The target was a DUF6998 domain-containing protein from Enterobacteriaceae.

Target sequence: MSAREAYRQYREAVTACKGIFARGGNVTGDYGEHLVKQLYGGELLPNSHKSADVRLGDGTLLQVKTRVNKTQLGGIRSWDFDYLIGIQLNDDAEVMLAVRVPGDDANLLI

Starting minibinder sequence: MSRPIYRVEATYGDATLLVEIDDEGIFRITMRLGDKEKTITVKFESPDGDGSRLSLNEFFDILSRAVERLFAEILAQ

In silico complex, binder last:
């Protein structure tokens, strides 16, 4: 496959993601937040929000961290959330590991 | 293991997990898959030697390696 063909396929995928879940942030992060919303409900918060990614109907705030296999995660800017949700995907975009850590415990542990 | 001070819930495929962590950096991980259950213990040592804090990546790396091993072992029972 040529570099031009590979780039063209990438552009098609970008368009598809924007039609479904991508919101202009990191694509893996946007996908993880989409999965969390599907699982728990609630509303996605703006990517500029300092402390949380999802707010549930009862006001519960979730910070979502998502990686593919063993890729590196960014740090946490603010610990003002109720739960940290960690998601590890495989190469098929399947959830292999999902963790839920209370925010107080996450702040003390991490 | 000292008395655990943190409890973390997780899933790995169809398995569920309880992760208990004490103030010395010892993780006790119990996996349940159907009617099978298995527990392992892993000690984490912080690079700065205090044993009380992990980076987010260290936390995920410890947990992911341990549960992959544990899942393979529980299937072999």

All structures, and all judgments of whether an edit strengthened or weakened binding, were computed rather than measured.

The first variant combined Tyr12Arg and Asn57Asp. In the starting binder, Tyr12 in the first strand lay against target Met96 and Leu97, while Asn57 in the helix hydrogen-bonded to target Gln72 and the Leu73 backbone. Predicted target engagement was greatly reduced, and the starting design remained the current lead. The variant could not be placed reliably on the target. Charge may have been unwelcome beside the hydrophobic patch, or aspartate may have lacked a needed hydrogen-bond donor.

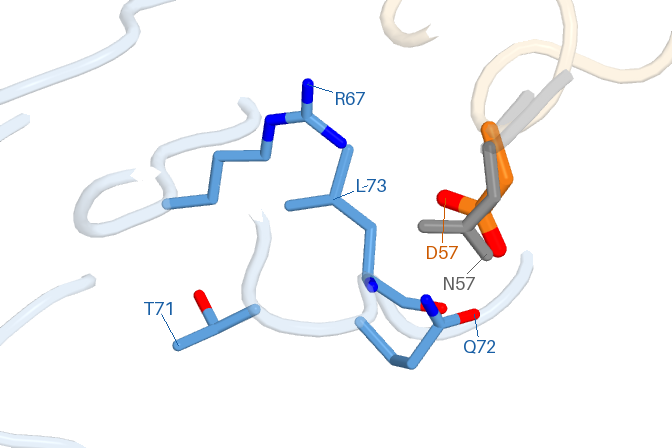
Asn57Asp, overlaid on the earlier pose near target Arg67, Gln72 and Leu73, with the old side chain gray, the new one orange and target residues blue. Dashes in these pictures mark polar contacts in a single prediction; the text goes by what most predictions agree on, which may be fewer bonds.

Phe59Val and Phe60Tyr altered neighboring helix residues. Phe59 had contacted target Val101, Leu109 and Ile110, and Phe60 target Arg67, Leu73, Gly86 and Val99. The pair amounted to a large downgrade in predicted binding and was dropped. No dependable binding mode emerged, possibly because valine underfilled a hydrophobic site or tyrosine buried an unpaired hydroxyl.

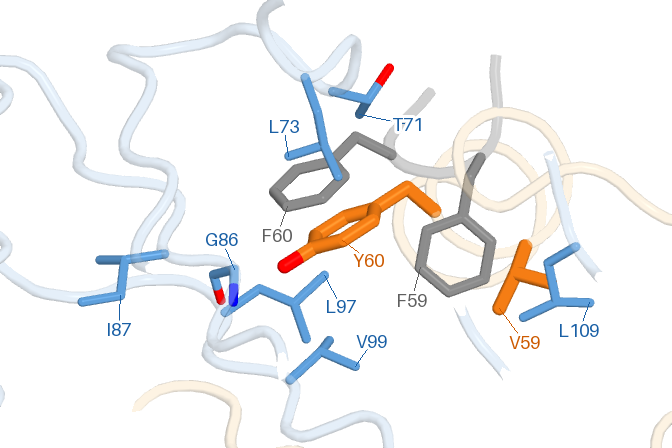
Phe60Tyr and Phe59Val beside target Leu73, Gly86, Val99 and Leu109.

Glu9Gly was paired with Arg53Asn. Glu9 had formed a salt bridge and backbone hydrogen bonding with target Arg100, and loop residue Arg53 had bonded to the target backbone at Asn107 and Leu108. The edits were predicted to hurt binding and were not kept. Both new residues only grazed the target, and binder Leu63 lost contact with target Val99. The missing polar interactions probably contributed, as might glycine's poor strand-forming tendency.

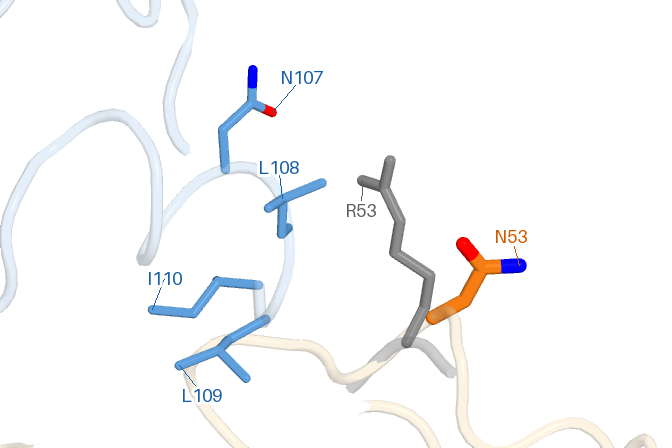
Arg53Asn near target Asn107, Leu108, Leu109 and Ile110.

Asn57His and Leu63Phe changed the binder's contact with target Gln72 and Leu73 and a helix leucine resting on target Leu97 and Val99. Severe impairment of predicted binding followed, so the current lead stood. The complex had no trustworthy arrangement, and either ring may have been too bulky for its site.

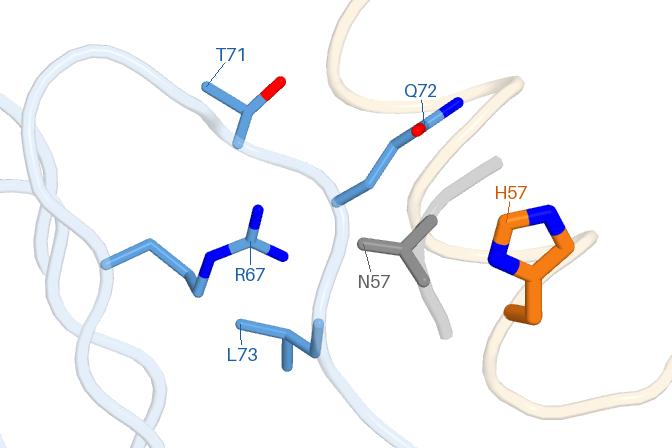
Asn57His among target Arg67, Thr71, Gln72 and Leu73.

Leu63Ala and Glu68Arg replaced the same leucine and a helix glutamate that had only brushed target Lys70 and Gln88. Computed engagement fell far below that of the current lead, and the variant was set aside. Its placement was uncertain. Alanine plausibly gave up hydrophobic packing, while arginine may have been repelled by target Lys70.

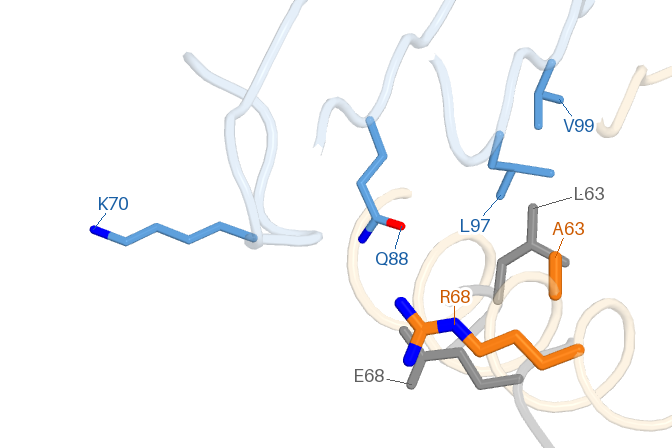
Leu63Ala and Glu68Arg with target Lys70, Gln88, Leu97 and Val99.

Leu63Ile came with Arg65Asn. Leu63 had rested on target Leu97 and Val99, while Arg65, also in the helix, had made marginal contact with target Lys70. This was a predicted upgrade to binding, and the variant became the current lead. Ile63 packed against target Leu97, and Asn65 hydrogen-bonded to Lys70. Exchanging a like charge for a neutral acceptor near that lysine may have helped, although the edits were not tested separately.

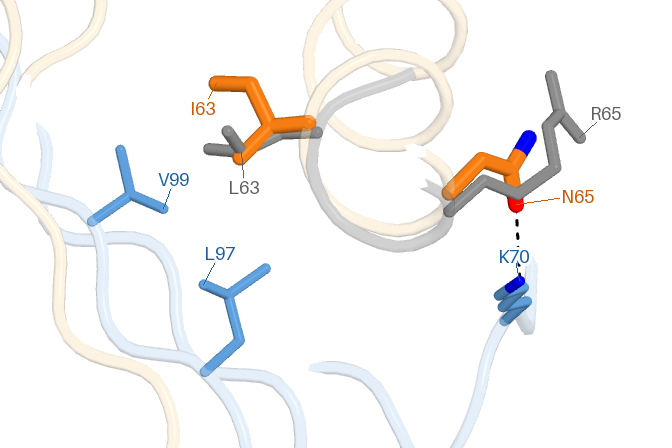
Leu63Ile and Arg65Asn beside target Lys70, Leu97 and Val99.

Phe59Met and Phe60Lys replaced the binder rings that covered target Val101 and Leu109, and Leu73, Gly86 and Val99, respectively. The edits hurt modelled binding badly and were discarded. No reliable complex was obtained. Burying a charged lysine on this nonpolar surface was a likely cost, and flexible methionine may have added to it.

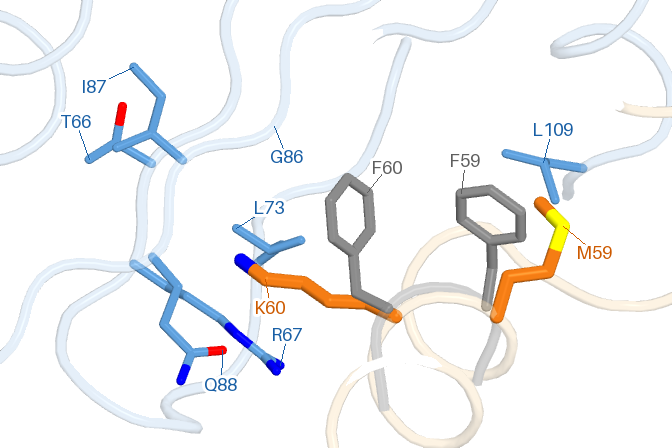
Phe60Lys and Phe59Met, overlaid on the earlier pose near target Arg67, Leu73, Gly86 and Leu109.

The binder was next changed by Tyr12Pro and Asn65Asp. Tyr12 had lain on target Met96 and Leu97, and Asn65 had bonded to target Lys70. The predicted result was a large impairment, and neither edit was retained. Asp65 formed a salt bridge with Lys70, but Pro12 made no stable contact and the binder shifted, moving its Tyr6 onto target Val99 and Val101. Proline, which lacks a backbone amide hydrogen, probably disturbed the strand.

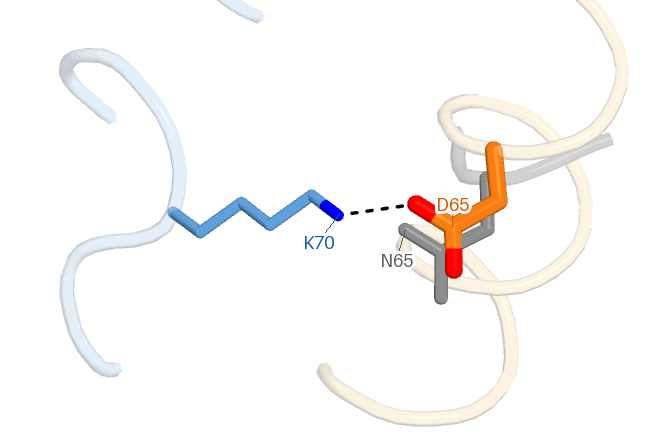
Asn65Asp next to target Lys70.

Val8Phe and Ala10Leu enlarged strand residues that had touched target Val101 and Val99, respectively. Predicted engagement dropped sharply, leaving the current lead unchanged. The new side chains reached the same partners, but binder Glu9 lost its bonds to target Arg100, and binder Thr11 its backbone bond to target Ala98. The added bulk appeared to pry the paired strands apart.

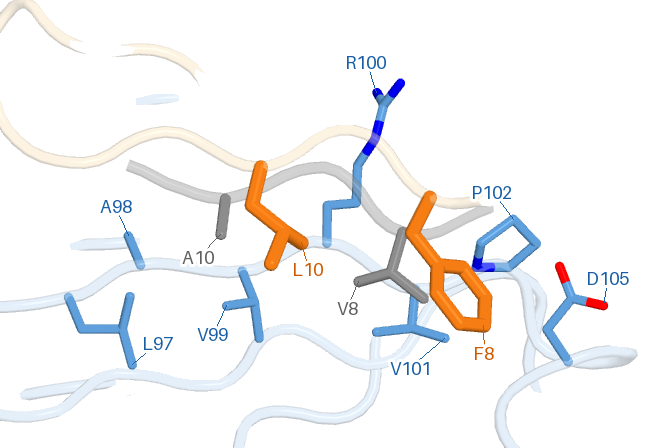
Val8Phe and Ala10Leu along target Ala98, Val99, Arg100 and Val101.

Tyr6Lys and Phe60Ile replaced a strand tyrosine lying against target Asp105 and Leu108 and the helix ring over target Leu73, Gly86 and Val99. Together they were an upgrade in computed binding and gave the new current lead. Lys6 contacted target Asn107 and hydrogen-bonded to the Ala106 backbone. Ile60 still met target Leu73 and Val99, and binder Leu56 gained target Leu84. Position 60 seemed to tolerate a nonaromatic hydrophobe, but neither edit could be credited alone.

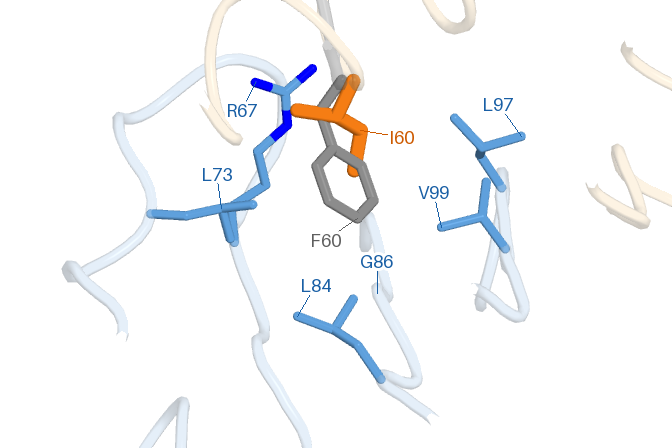
Phe60Ile among target Leu73, Leu84, Gly86 and Val99.

Thr11Phe was combined with Gly51Ser. Thr11 had paired through its backbone with target Ala98, and loop residue Gly51 had scarcely reached target Ile110. The edits were expected to hurt binding and were left out. Both positions kept their former contacts, while binder Tyr12 lost target Leu97. The contacts offered little further explanation.

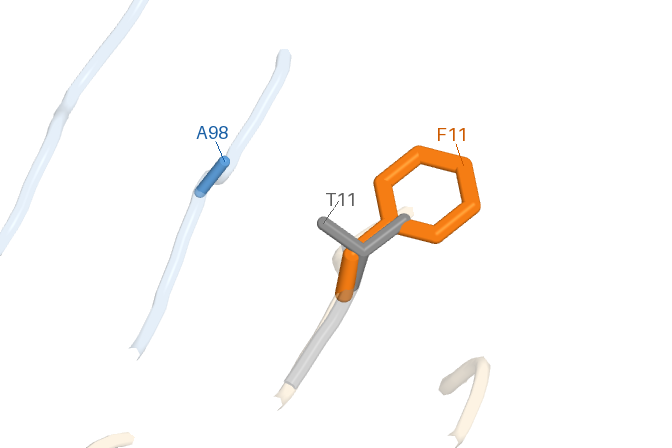
Thr11Phe beside target Ala98.

Lys6Ser and Glu68Phe changed the binder lysine at target Ala106 and Asn107 and a glutamate that by then formed a salt bridge with target Lys70. A major impairment of predicted binding followed, and the current lead was kept. The variant had no well-defined position on the target. Serine may have been too short to replace lysine, and phenylalanine could not supply the charge pairing.

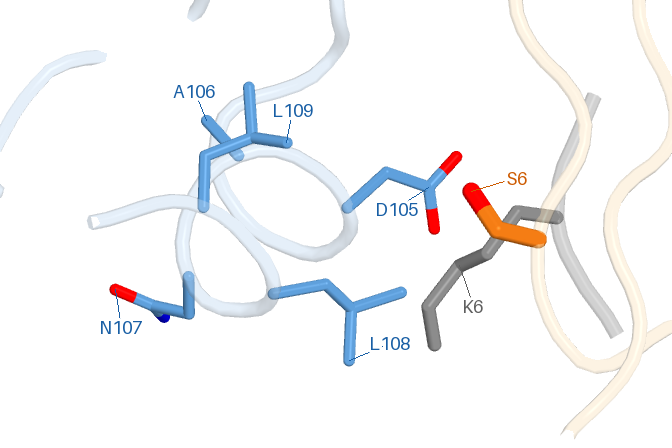
Lys6Ser near target Asp105, Ala106, Asn107 and Leu108.

Gly13Trp and Ser64Tyr replaced a loop glycine that was backbone-bonded to target Met96 and a helix serine hydrogen-bonded to target Gln88. Modelled engagement was reduced, and the variant was not adopted. Trp13 lay against target Glu94 and Met96, and Tyr64 against Lys70, Gln88 and Met96. However, the hydrogen bonds disappeared, and binder Tyr12, Ile60 and Ile63 lost target Leu97, Leu73 and Val99, respectively. The new peripheral packing apparently came at the expense of the central fit.

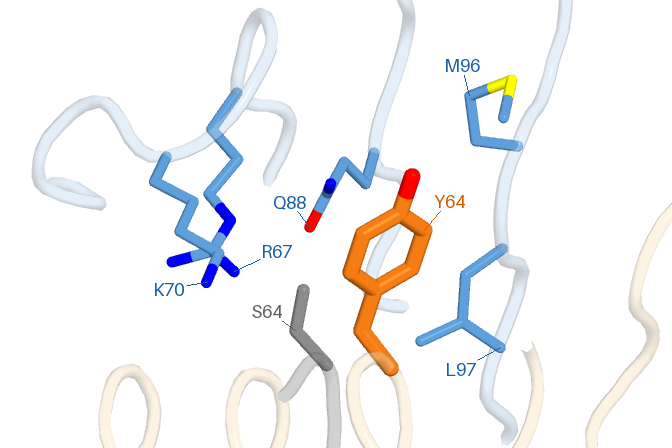
Ser64Tyr with target Lys70, Gln88 and Met96.

Val8Tyr and Ala10Val returned to the binder strand, where Val8 had only skimmed target Arg100 and Val101 and Ala10 had sat on target Val99. They proved a steep downgrade in predicted binding and were dropped. Tyr8 reached target Val101, Pro102 and Asp105, and Val10 met Leu97 and Val99. Yet binder Glu9 again lost its bonds to target Arg100, and binder Tyr12 lost target Leu97, suggesting that larger side chains here obstructed strand pairing.

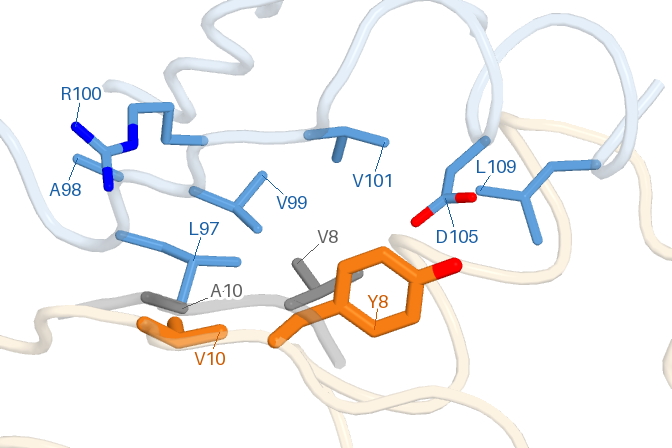
Val8Tyr and Ala10Val along target Leu97, Val99, Val101 and Asp105.

Leu54Pro was paired with the reversion Ile60Phe. Loop residue Leu54 had bonded through its backbone to target Leu108 and leaned on Ile110, while Ile60 had covered target Leu73 and Val99. The edits were predicted to help binding, and the variant became the current lead. Pro54 made only glancing contact, but binder Arg53 regained its bonds to the target backbone at Asn107 and Leu108. Phe60 recovered target Gly86 and binder Ile21 recovered target Leu109, although binder Leu56 lost target Leu84. Proline may have steadied the loop, or the ring may have filled its site better.

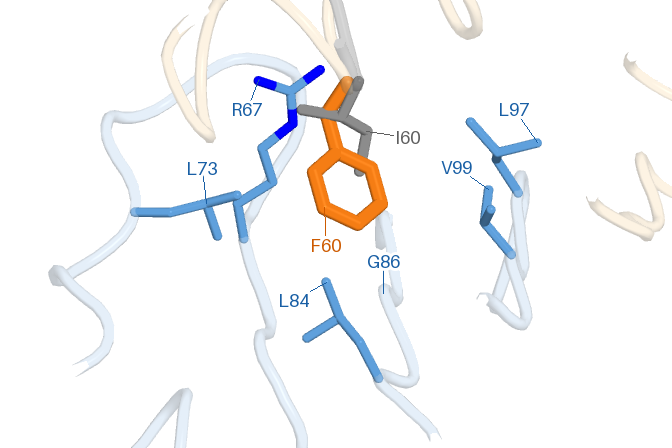
Ile60Phe among target Leu73, Leu84, Gly86 and Val99.

Ala10Tyr and Asn57Val changed the binder alanine on target Val99 and the asparagine that had touched target Gln72 and bonded to the Leu73 backbone. The computed consequence was a severe impairment of binding, and both edits were rejected. Val57 kept the packing without the hydrogen bond, and Tyr10 hardly engaged the target. Binder Thr11 and Gly13 lost their backbone bonds to target Ala98 and Met96, again consistent with crowding between the strands.

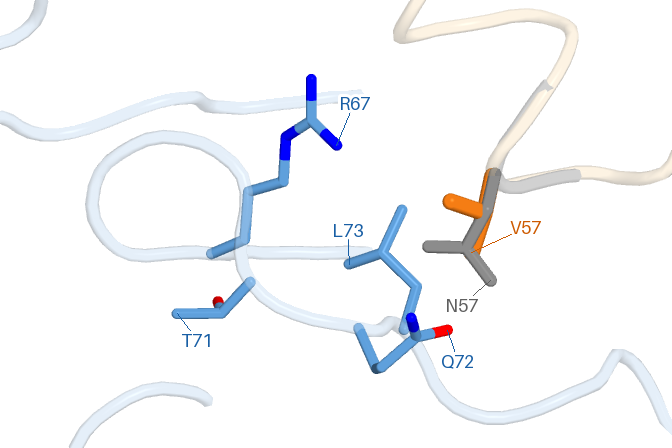
Asn57Val near target Arg67, Thr71, Gln72 and Leu73.

The best design overall carried Tyr6Lys, Leu54Pro, Leu63Ile and Arg65Asn. It was predicted to bind far better than the starting design, and its interface was modelled with confidence.

Final sequence: MSRPIKRVEATYGDATLLVEIDDEGIFRITMRLGDKEKTITVKFESPDGDGSRPSLNEFFDIISNAVERLFAEILAQ

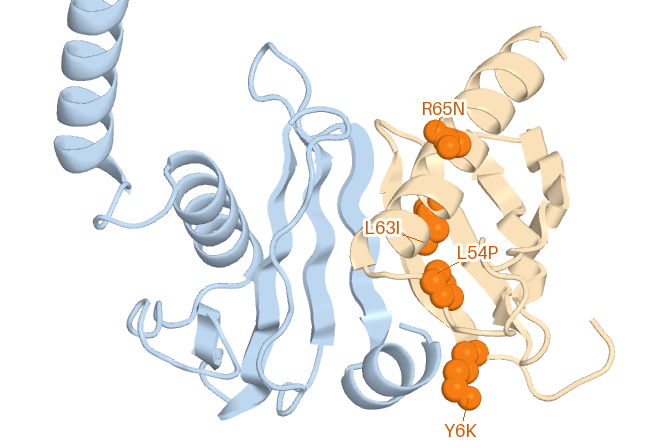
The final complex, with the target pale blue, the binder pale orange and side chains that differ from the start as orange spheres.

Overall, the predictions favored a binder strand paired through Glu9, Thr11 and Gly13 with target Arg100, Ala98 and Met96, with compact side chains at binder positions 8 and 10 and Tyr12 over target Met96 and Leu97. In the binder helix, they favored hydrophobic Leu56, Phe59, Phe60 and Ile63 against target Leu73, Leu97, Val99, Val101, Leu109 and Ile110, with isoleucine also tolerated at position 60. Polar binder residues suited the rim: Lys6 lay by target Asp105, Arg53 and Asn57 bonded to the target backbone, Asp61 paired with target Arg67, Ser64 with Gln88, and Asn65 and Glu68 with Lys70.

Because edits came in pairs, these individual preferences remained inferences. The predictions disfavored variants that added bulk at binder positions 8, 10, 13 or 64, put proline or glycine in the pairing strand, introduced polar groups at position 60, greatly changed the size of residue 63, or removed the polar side chains at positions 9, 53, 57 and 68.